# A minibinder for a DUF538 domain-containing protein

The target, a DUF538 domain-containing protein from Camelineae: MSILIFSIIFLSTSLSVNGQKKPSVYEVLQNYTLPRGILPEGVRAYELNRKTGVFKVHFNSTCQFPIESYKVKYRPTISGIITRGRIMRLMGVSVKVLFFWLNISEVSRDGDDVEFSVGIASEEFSAKYFVDSPQCGCGYNCYNGLFSSS

The starting 94-residue binder: NMSLTKLYAKKLAEALDNPESPPGVREFARLLVEGGGEMEEEELTLEEFKKTVKEEAEALAKMMKLENAEKKRKEIREFIDKVLKEIEEEEKKQ

Structure prediction before any mutation:
Amino acid sequence: MSILIFSIIFLSTSLSVNGQKKPSVYEVLQNYTLPRGILPEGVRAYELNRKTGVFKVHFNSTCQFPIESYKVKYRPTISGIITRGRIMRLMGVSVKVLFFWLNISEVSRDGDDVEFSVGIASEEFSAKYFVDSPQCGCGYNCYNGLFSSS
Amino acid sequence: NMSLTKLYAKKLAEALDNPESPPGVREFARLLVEGGGEMEEEELTLEEFKKTVKEEAEALAKMMKLENAEKKRKEIREFIDKVLKEIEEEEKKQ
């Protein structure tokens, strides 16, 4: 018993407060009806208050990648409020426009579309675009890197 | 070379701070200011700067949910052309 208890504690001390397995942040997104592709790969840790929806997501470093003609940036810590199909008061995610990094403040899903908002501006993308999470650097089109433009 | 691109971008930002601008330009300016913007430093020639600004302003105007979008996008385009011309004229006086 004691050896198994020490092994369980050793394996779970970095991942759980109460010793139980914690869902991935990508599973959490899906439980809130949001596609996993809203977050890039490389999430190190996250906190979520399920009563308020207040969350933080942590990466090892700043994560940048292209999406179409835009460049997007995730700071090492991002935060916001998540509800079913929507993230509000999003902080730490920005898009480069006209030499400014503009904060993406809201993400919402309506059926087959995901909408990203920067103030009064927004862009809709098909939700199938976000089935897989992007990689830092190359983004959503990372097959061998050399063949991403097919 | 020197941070000429930062100077040009600063002149654009100053021009955006004009309450007398047409409605489309005012909405465009609010988006950049209220979007929590911070300037990024890239070194571009004046010609590269002009091309980048025209292309990105057009893209942003398409993202905006504008009533009378055609008219307001025209207002934004004319504003950008005017600002870029003013930057070019100031460069020539140096």

The site centres on target residues Lys96 to Asn103, where a loop presents Leu98 and Phe99 between two strands. Target Val118 to Glu123 lie alongside, with Lys73 and Arg75 at one edge. The starting binder meets this surface through helices 2 and 3 and the loop between them.

No experiment backs these structures or binding outcomes; all are predictions. Every mutation is in the binder, and each variant is made from and compared with the current lead, initially the starting design.

## Helix 2 and the binder loops

A quick pass on glutamate 27 to arginine with lysine 65 to threonine predicts much weaker binding. Glu27 in helix 2 only grazes target Ile120, while Lys65, in the loop after helix 3, brushes target Glu115, Ile120 and Ser122. The variant has no reliable pose, and such faint contacts do not explain the loss.

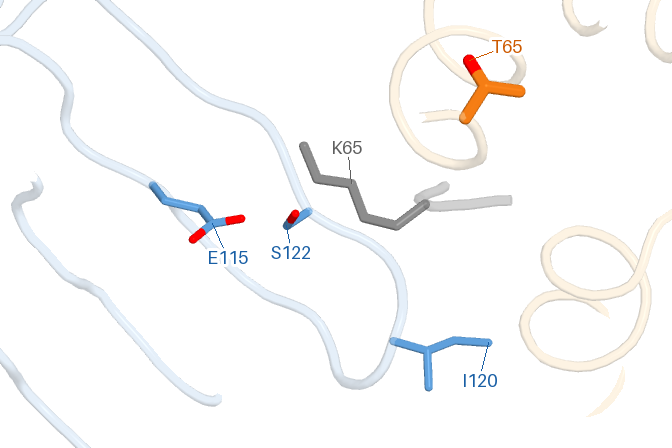
Lysine 65 to threonine near target Glu115, Ile120 and Ser122, with the old side chain gray, the new one orange and target residues blue. Each close-up shows one of several predicted models, with close polar atoms joined by dashes; the text follows the consensus of the predictions, so the two can differ.

With glutamate 27 to tyrosine and glycine 37 to isoleucine, binding drops, per the model. Gly37 sits in the loop after helix 2, just touching target Phe100 and Trp101. Branched isoleucine may restrict a backbone that needs glycine's freedom, but the variant cannot be placed confidently, and Tyr27 could also be responsible.

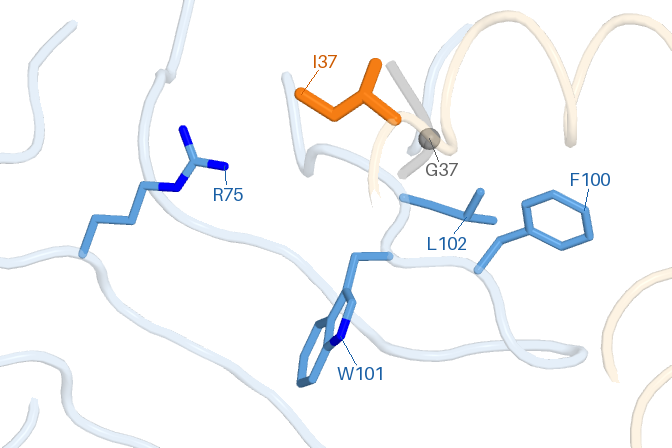
Glycine 37 to isoleucine near target Phe100, Trp101 and Leu102.

In silico, the affinity of the leucine 31 to tryptophan variant declines relative to the current lead. Leu31 in helix 2 rests against target Val118, Gly119 and Ala121. No dependable pose emerges with tryptophan, whose rigid double ring may be too large for this space.

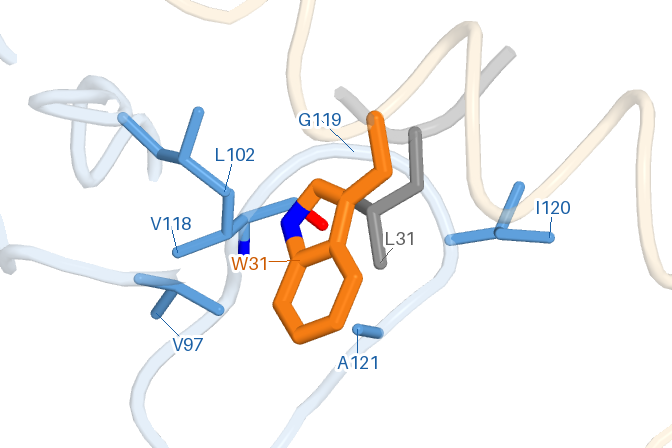
Leucine 31 to tryptophan, overlaid on the earlier pose, with target Leu102 and Val118 to Ala121.

Glutamate 38 to aspartate with alanine 57 to leucine is expected to weaken the complex. Loop residue Glu38 forms salt bridges with target Lys73 and Arg75, packs against target Trp101 and hydrogen-bonds to it backbone to backbone. Ala57 in helix 3 touches target Leu98. Aspartate shortens the reach and leucine may crowd Leu98, but the uncertain pose settles neither idea.

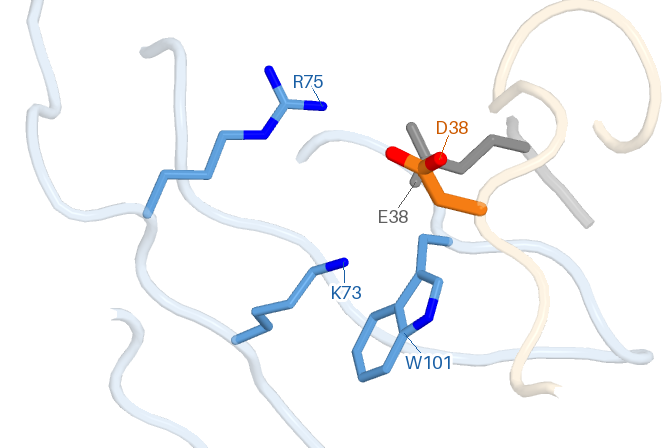
Glutamate 38 to aspartate, overlaid on the earlier pose, with target Lys73, Arg75 and Trp101.

## Around target Phe99

Should threonine 5 to glutamate be adopted, the model has the target held much more tightly. Thr5 in helix 1 hardly reaches target Phe99, whereas Glu5 packs against it, plausibly using the methylenes of its longer side chain. Binder Tyr8 and Glu42 also gain packing on target Leu98 and Lys96, respectively, and binder Gly37 gains a backbone hydrogen bond to target Trp101. This variant becomes the current lead.

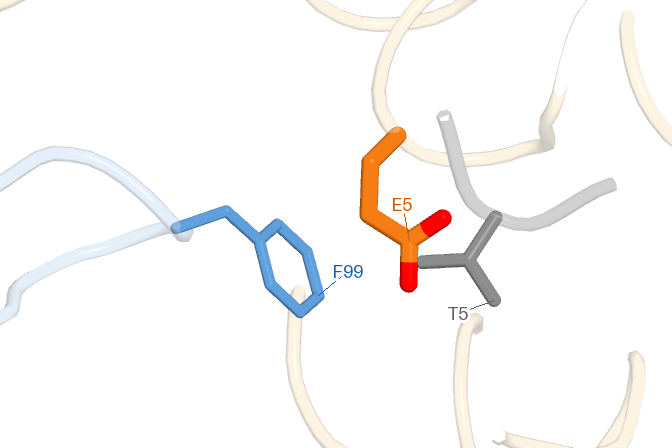
Threonine 5 to glutamate beside target Phe99, with the old binder overlaid on the new pose.

Methionine 39 to asparagine with phenylalanine 49 to aspartate seems, in the model, to hurt binding badly. Loop residue Met39 covers target Phe99 and Phe100, and Phe49 in helix 3 also meets Phe99. The variant has no trustworthy pose. Polar replacements probably make poor partners for these rings, though their separate effects are unknown.

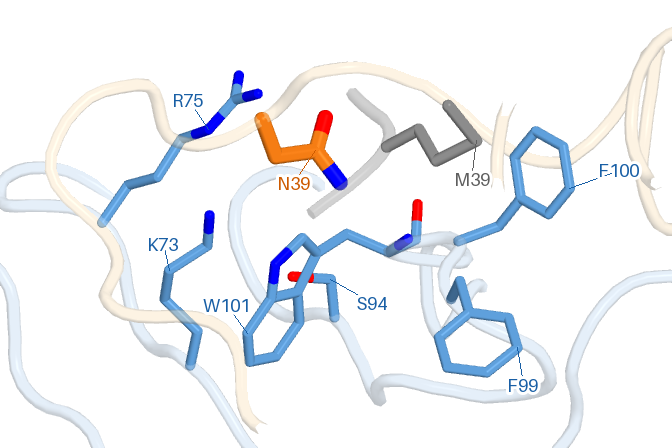
Methionine 39 to asparagine, overlaid on the earlier pose, with target Phe99, Phe100 and Trp101.

With threonine 52 to isoleucine, modelled binding holds steady. Both side chains pack on target Phe99 from helix 3, while binder Glu42 loses its packing on target Lys96. Extra hydrophobicity here brings no evident benefit, and Thr52 stays.

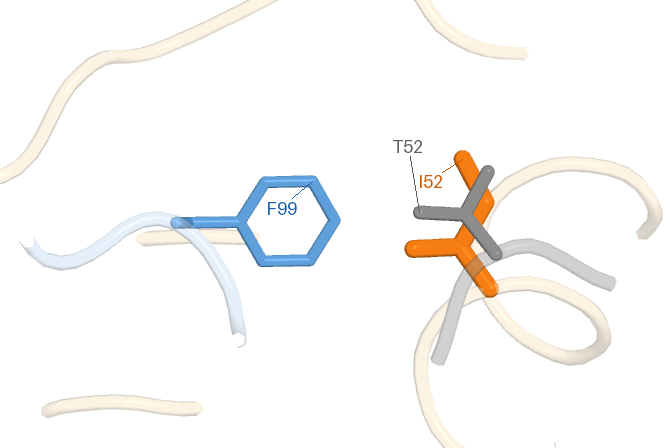
Threonine 52 to isoleucine beside target Phe99.

## The hydrophobic face around target Leu98 and Leu102

In silico, affinity falls sharply for leucine 31 to alanine with glutamate 56 to aspartate. Ala31 gives up leucine's contact with target Val118 and merely skims target Leu102. In helix 3, Asp56 retains glutamate's packing on target Leu98 and the hydrogen bond to its backbone. Binder Ala57 loses Leu98, however, and the backbone bond from binder Lys65 to target Ile120 disappears. Lost bulk at position 31 is a plausible cause, but is not isolated.

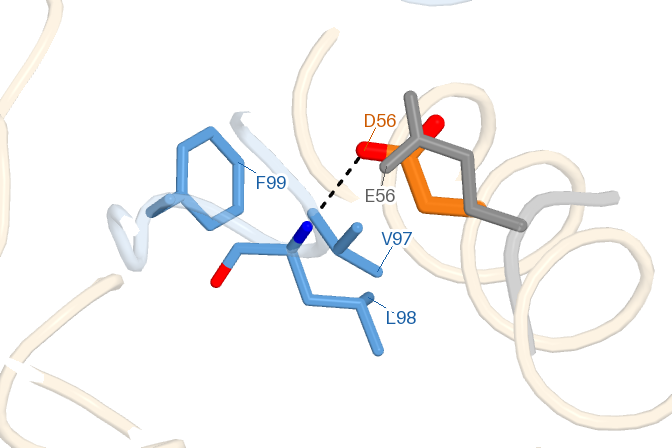
Glutamate 56 to aspartate with target Val97, Leu98 and Phe99.

Leucine 31 to phenylalanine with methionine 64 to phenylalanine is expected to weaken the complex greatly. Phe31 keeps target Val118 and adds Leu102, Ile120 and Ala121, while loop residue Phe64 adds target Ala121 to methionine's contact with Ile120. Yet binder residues 63 and 65 lose their backbone bonds to target Ser122 and Ile120, and binder Leu32 leaves target Leu102. The rings may wedge the backbones apart.

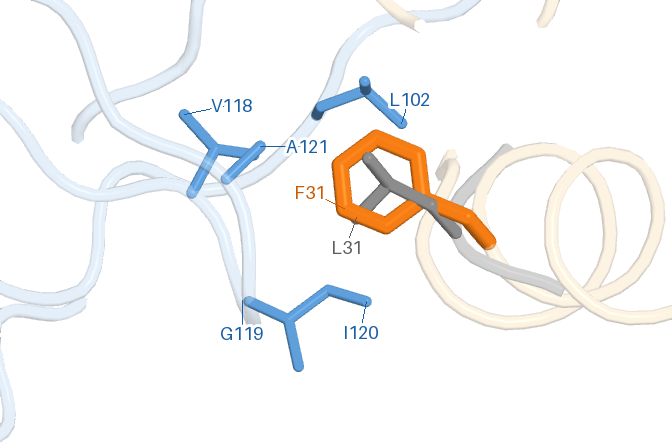
Leucine 31 to phenylalanine with target Leu102 and Val118 to Ala121.

Should methionine 39 to tryptophan and leucine 60 to methionine be adopted, the predicted hold on the target is far weaker. Trp39 keeps target Phe100 but loses Phe99, while Met60 in helix 3 touches target Val97 as leucine does. Binder Gly35 gains a backbone bond to target Asn103, but binder Phe28 and Leu32 both leave target Leu98, suggesting that helix 2 sits less well.

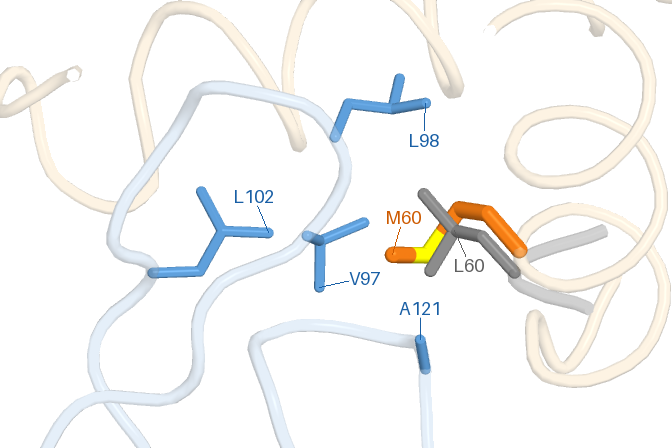
Leucine 60 to methionine with target Val97, Leu98, Leu102 and Ala121.

A quick pass on leucine 32 to tyrosine with glutamate 42 to glycine predicts a large loss of binding. Tyr32 in helix 2 keeps target Phe100 and Leu102 but not Leu98. In the loop, Gly42 forfeits the salt bridge to target Lys96 and the packing on Lys96 and Phe99. Binder Phe28 also leaves Leu98, and Glu56 loses its hydrogen bond there. New contacts with target Phe100, Gly119 and Ile120 apparently cannot compensate.

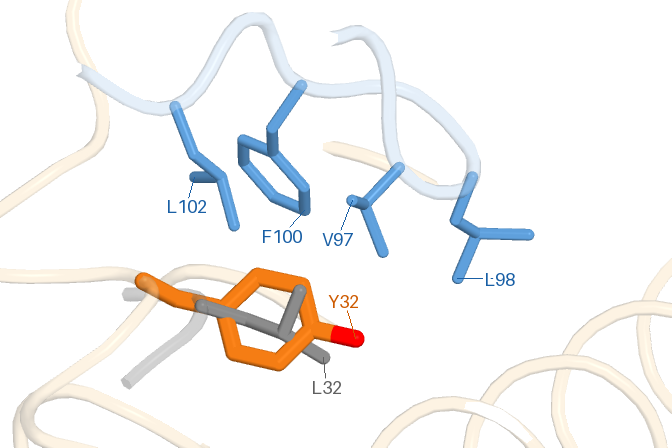
Leucine 32 to tyrosine with target Val97, Leu98, Phe100 and Leu102.

## The polar edges

With methionine 39 to leucine and methionine 63 to lysine, binding rises, per the model. Leu39 preserves the packing on target Phe99 and Phe100. At the end of helix 3, Lys63 keeps the backbone bond to target Ser122 and trades packing on it for a salt bridge with target Glu123. Binder Gly35 gains a backbone bond to target Asn103, while binder Gly37 and Lys65 lose hydrogen bonds to target Trp101 and Ser122. The charge pair may drive the gain, though Leu39 could contribute. Both mutations enter the current lead.

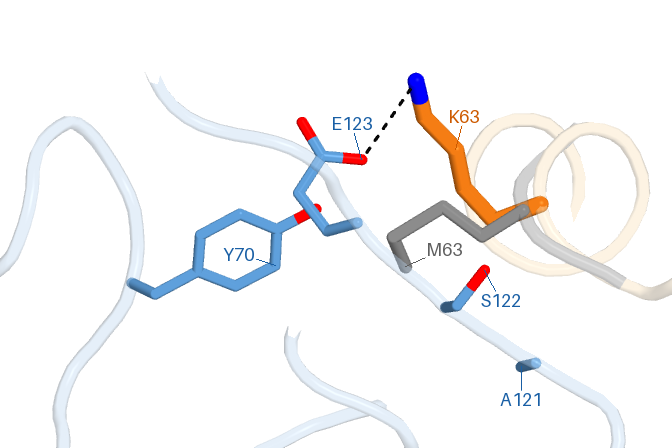
Methionine 63 to lysine with target Tyr70, Ala121, Ser122 and Glu123.

In silico, tyrosine 8 to leucine with lysine 65 to histidine improves affinity over the current lead. Leu8 in helix 1 keeps target Phe99 but releases Leu98. His65 retains the backbone bond to target Ile120, packs on Ala121 and hydrogen-bonds to Ser122, roles that suit a compact polar ring. Binder Ala9 now reaches target Phe100, and Gly37 recovers its bond to target Trp101. Credit cannot be divided, and both mutations carry forward.

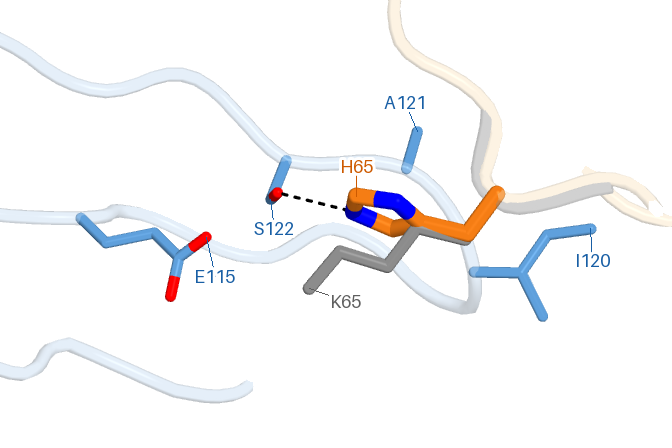
Lysine 65 to histidine with target Glu115, Ile120, Ala121 and Ser122.

Glutamate 38 to lysine is expected to leave the complex about as strong. Lys38 loses the salt bridges to target Lys73 and Arg75 and the packing on target Trp101, but keeps the backbone bond to Trp101. Tolerance of a charge reversal suggests these bridges add little here, perhaps because they are exposed to water. The current lead keeps Glu38.

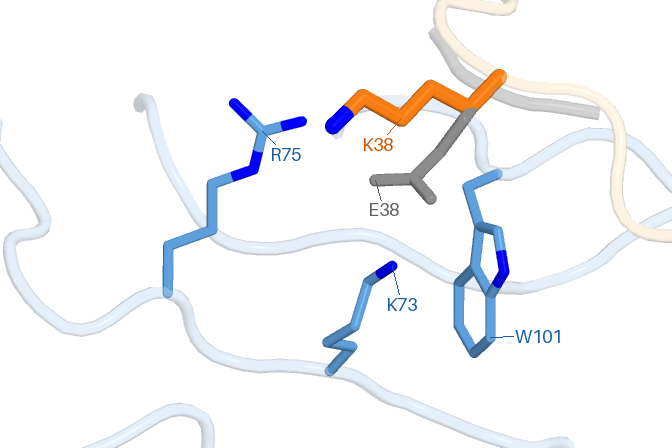
Glutamate 38 to lysine with target Lys73, Arg75 and Trp101.

## Target Val97 to Phe99

Should glutamate 5 to glutamine and glutamate 86 to aspartate be adopted, the model has the target held about equally tightly. Gln5 still packs on target Phe99, although binder Leu8 and Val53 lose that contact and Glu38 stops packing on target Trp101. Position 86 in helix 4 has no lasting target contact either way. Length seems more important than charge at position 5. Neither mutation is kept.

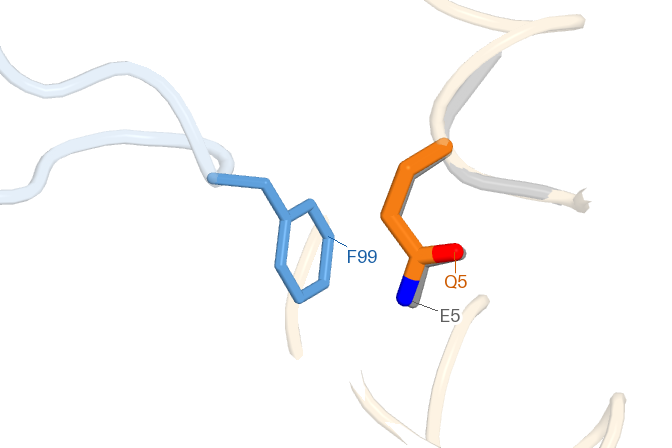
Glutamate 5 to glutamine beside target Phe99.

Glutamate 56 to methionine with methionine 64 to phenylalanine seems, by prediction, to hurt binding severely. Met56 packs on target Val97 and Leu98 but cannot make glutamate's hydrogen bond to the Leu98 backbone. Phe64 stays on target Ile120. Despite new packing on target Leu102, Ile120 and Ala121, binder Ala57 and Leu60 leave target Leu98 and Val97. Either the missing bond or the added ring could be unseating helix 3.

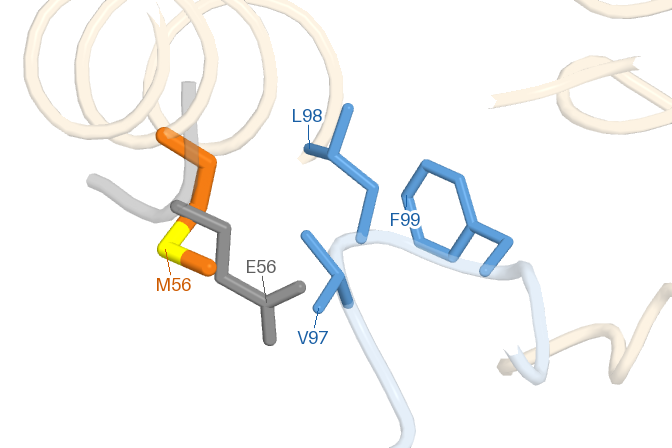
Glutamate 56 to methionine with target Val97, Leu98 and Phe99.

## What the target wants from a binder

The best design carries Glu5, Leu8, Leu39, Lys63 and His65. It has a confidently modelled interface and is predicted to bind far better than the start.

Its sequence: NMSLEKLLAKKLAEALDNPESPPGVREFARLLVEGGGELEEEELTLEEFKKTVKEEAEALAKKMHLENAEKKRKEIREFIDKVLKEIEEEEKKQ

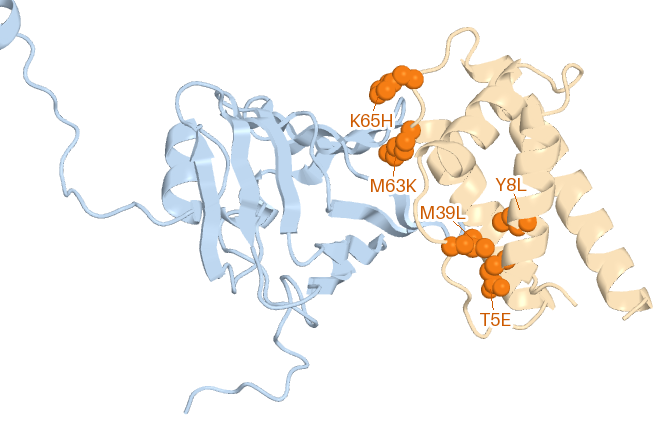
The final complex, with the target pale blue, the binder pale orange and side chains that differ from the start as orange spheres.

The predictions favor enclosing target Leu98, Phe99 and Phe100 with mostly nonpolar side chains, here binder Leu8, Phe28, Leu32, Leu39, Leu44, Phe49, Val53 and Ala57. Position 5 does well with glutamate or glutamine reaching Phe99, and position 52 accepts threonine or isoleucine. Leucines at 31 and 60 cover target Val118 and Val97.

They also favor keeping the backbone pairing of binder Gly35 to Glu40 with target Phe99 to Asn103, and of binder residues 63 and 65 with target Ser122 and Ile120. The preferred polar partners are Glu40 and Glu42 for target Lys96, Glu56 for the target Leu98 backbone, Lys63 for target Glu123 and His65 for target Ser122. The charge at binder position 38 appears dispensable.

The models argue against tryptophan at binder position 31. With less certainty, since these mutations come in pairs, they also disfavor alanine or phenylalanine at 31, aromatics at 32, 39 and 64, polar residues at 39 and 49, and replacing Gly37, Glu42 or Glu56. Added bulk is best avoided wherever it costs backbone pairing or the cover over target Leu98.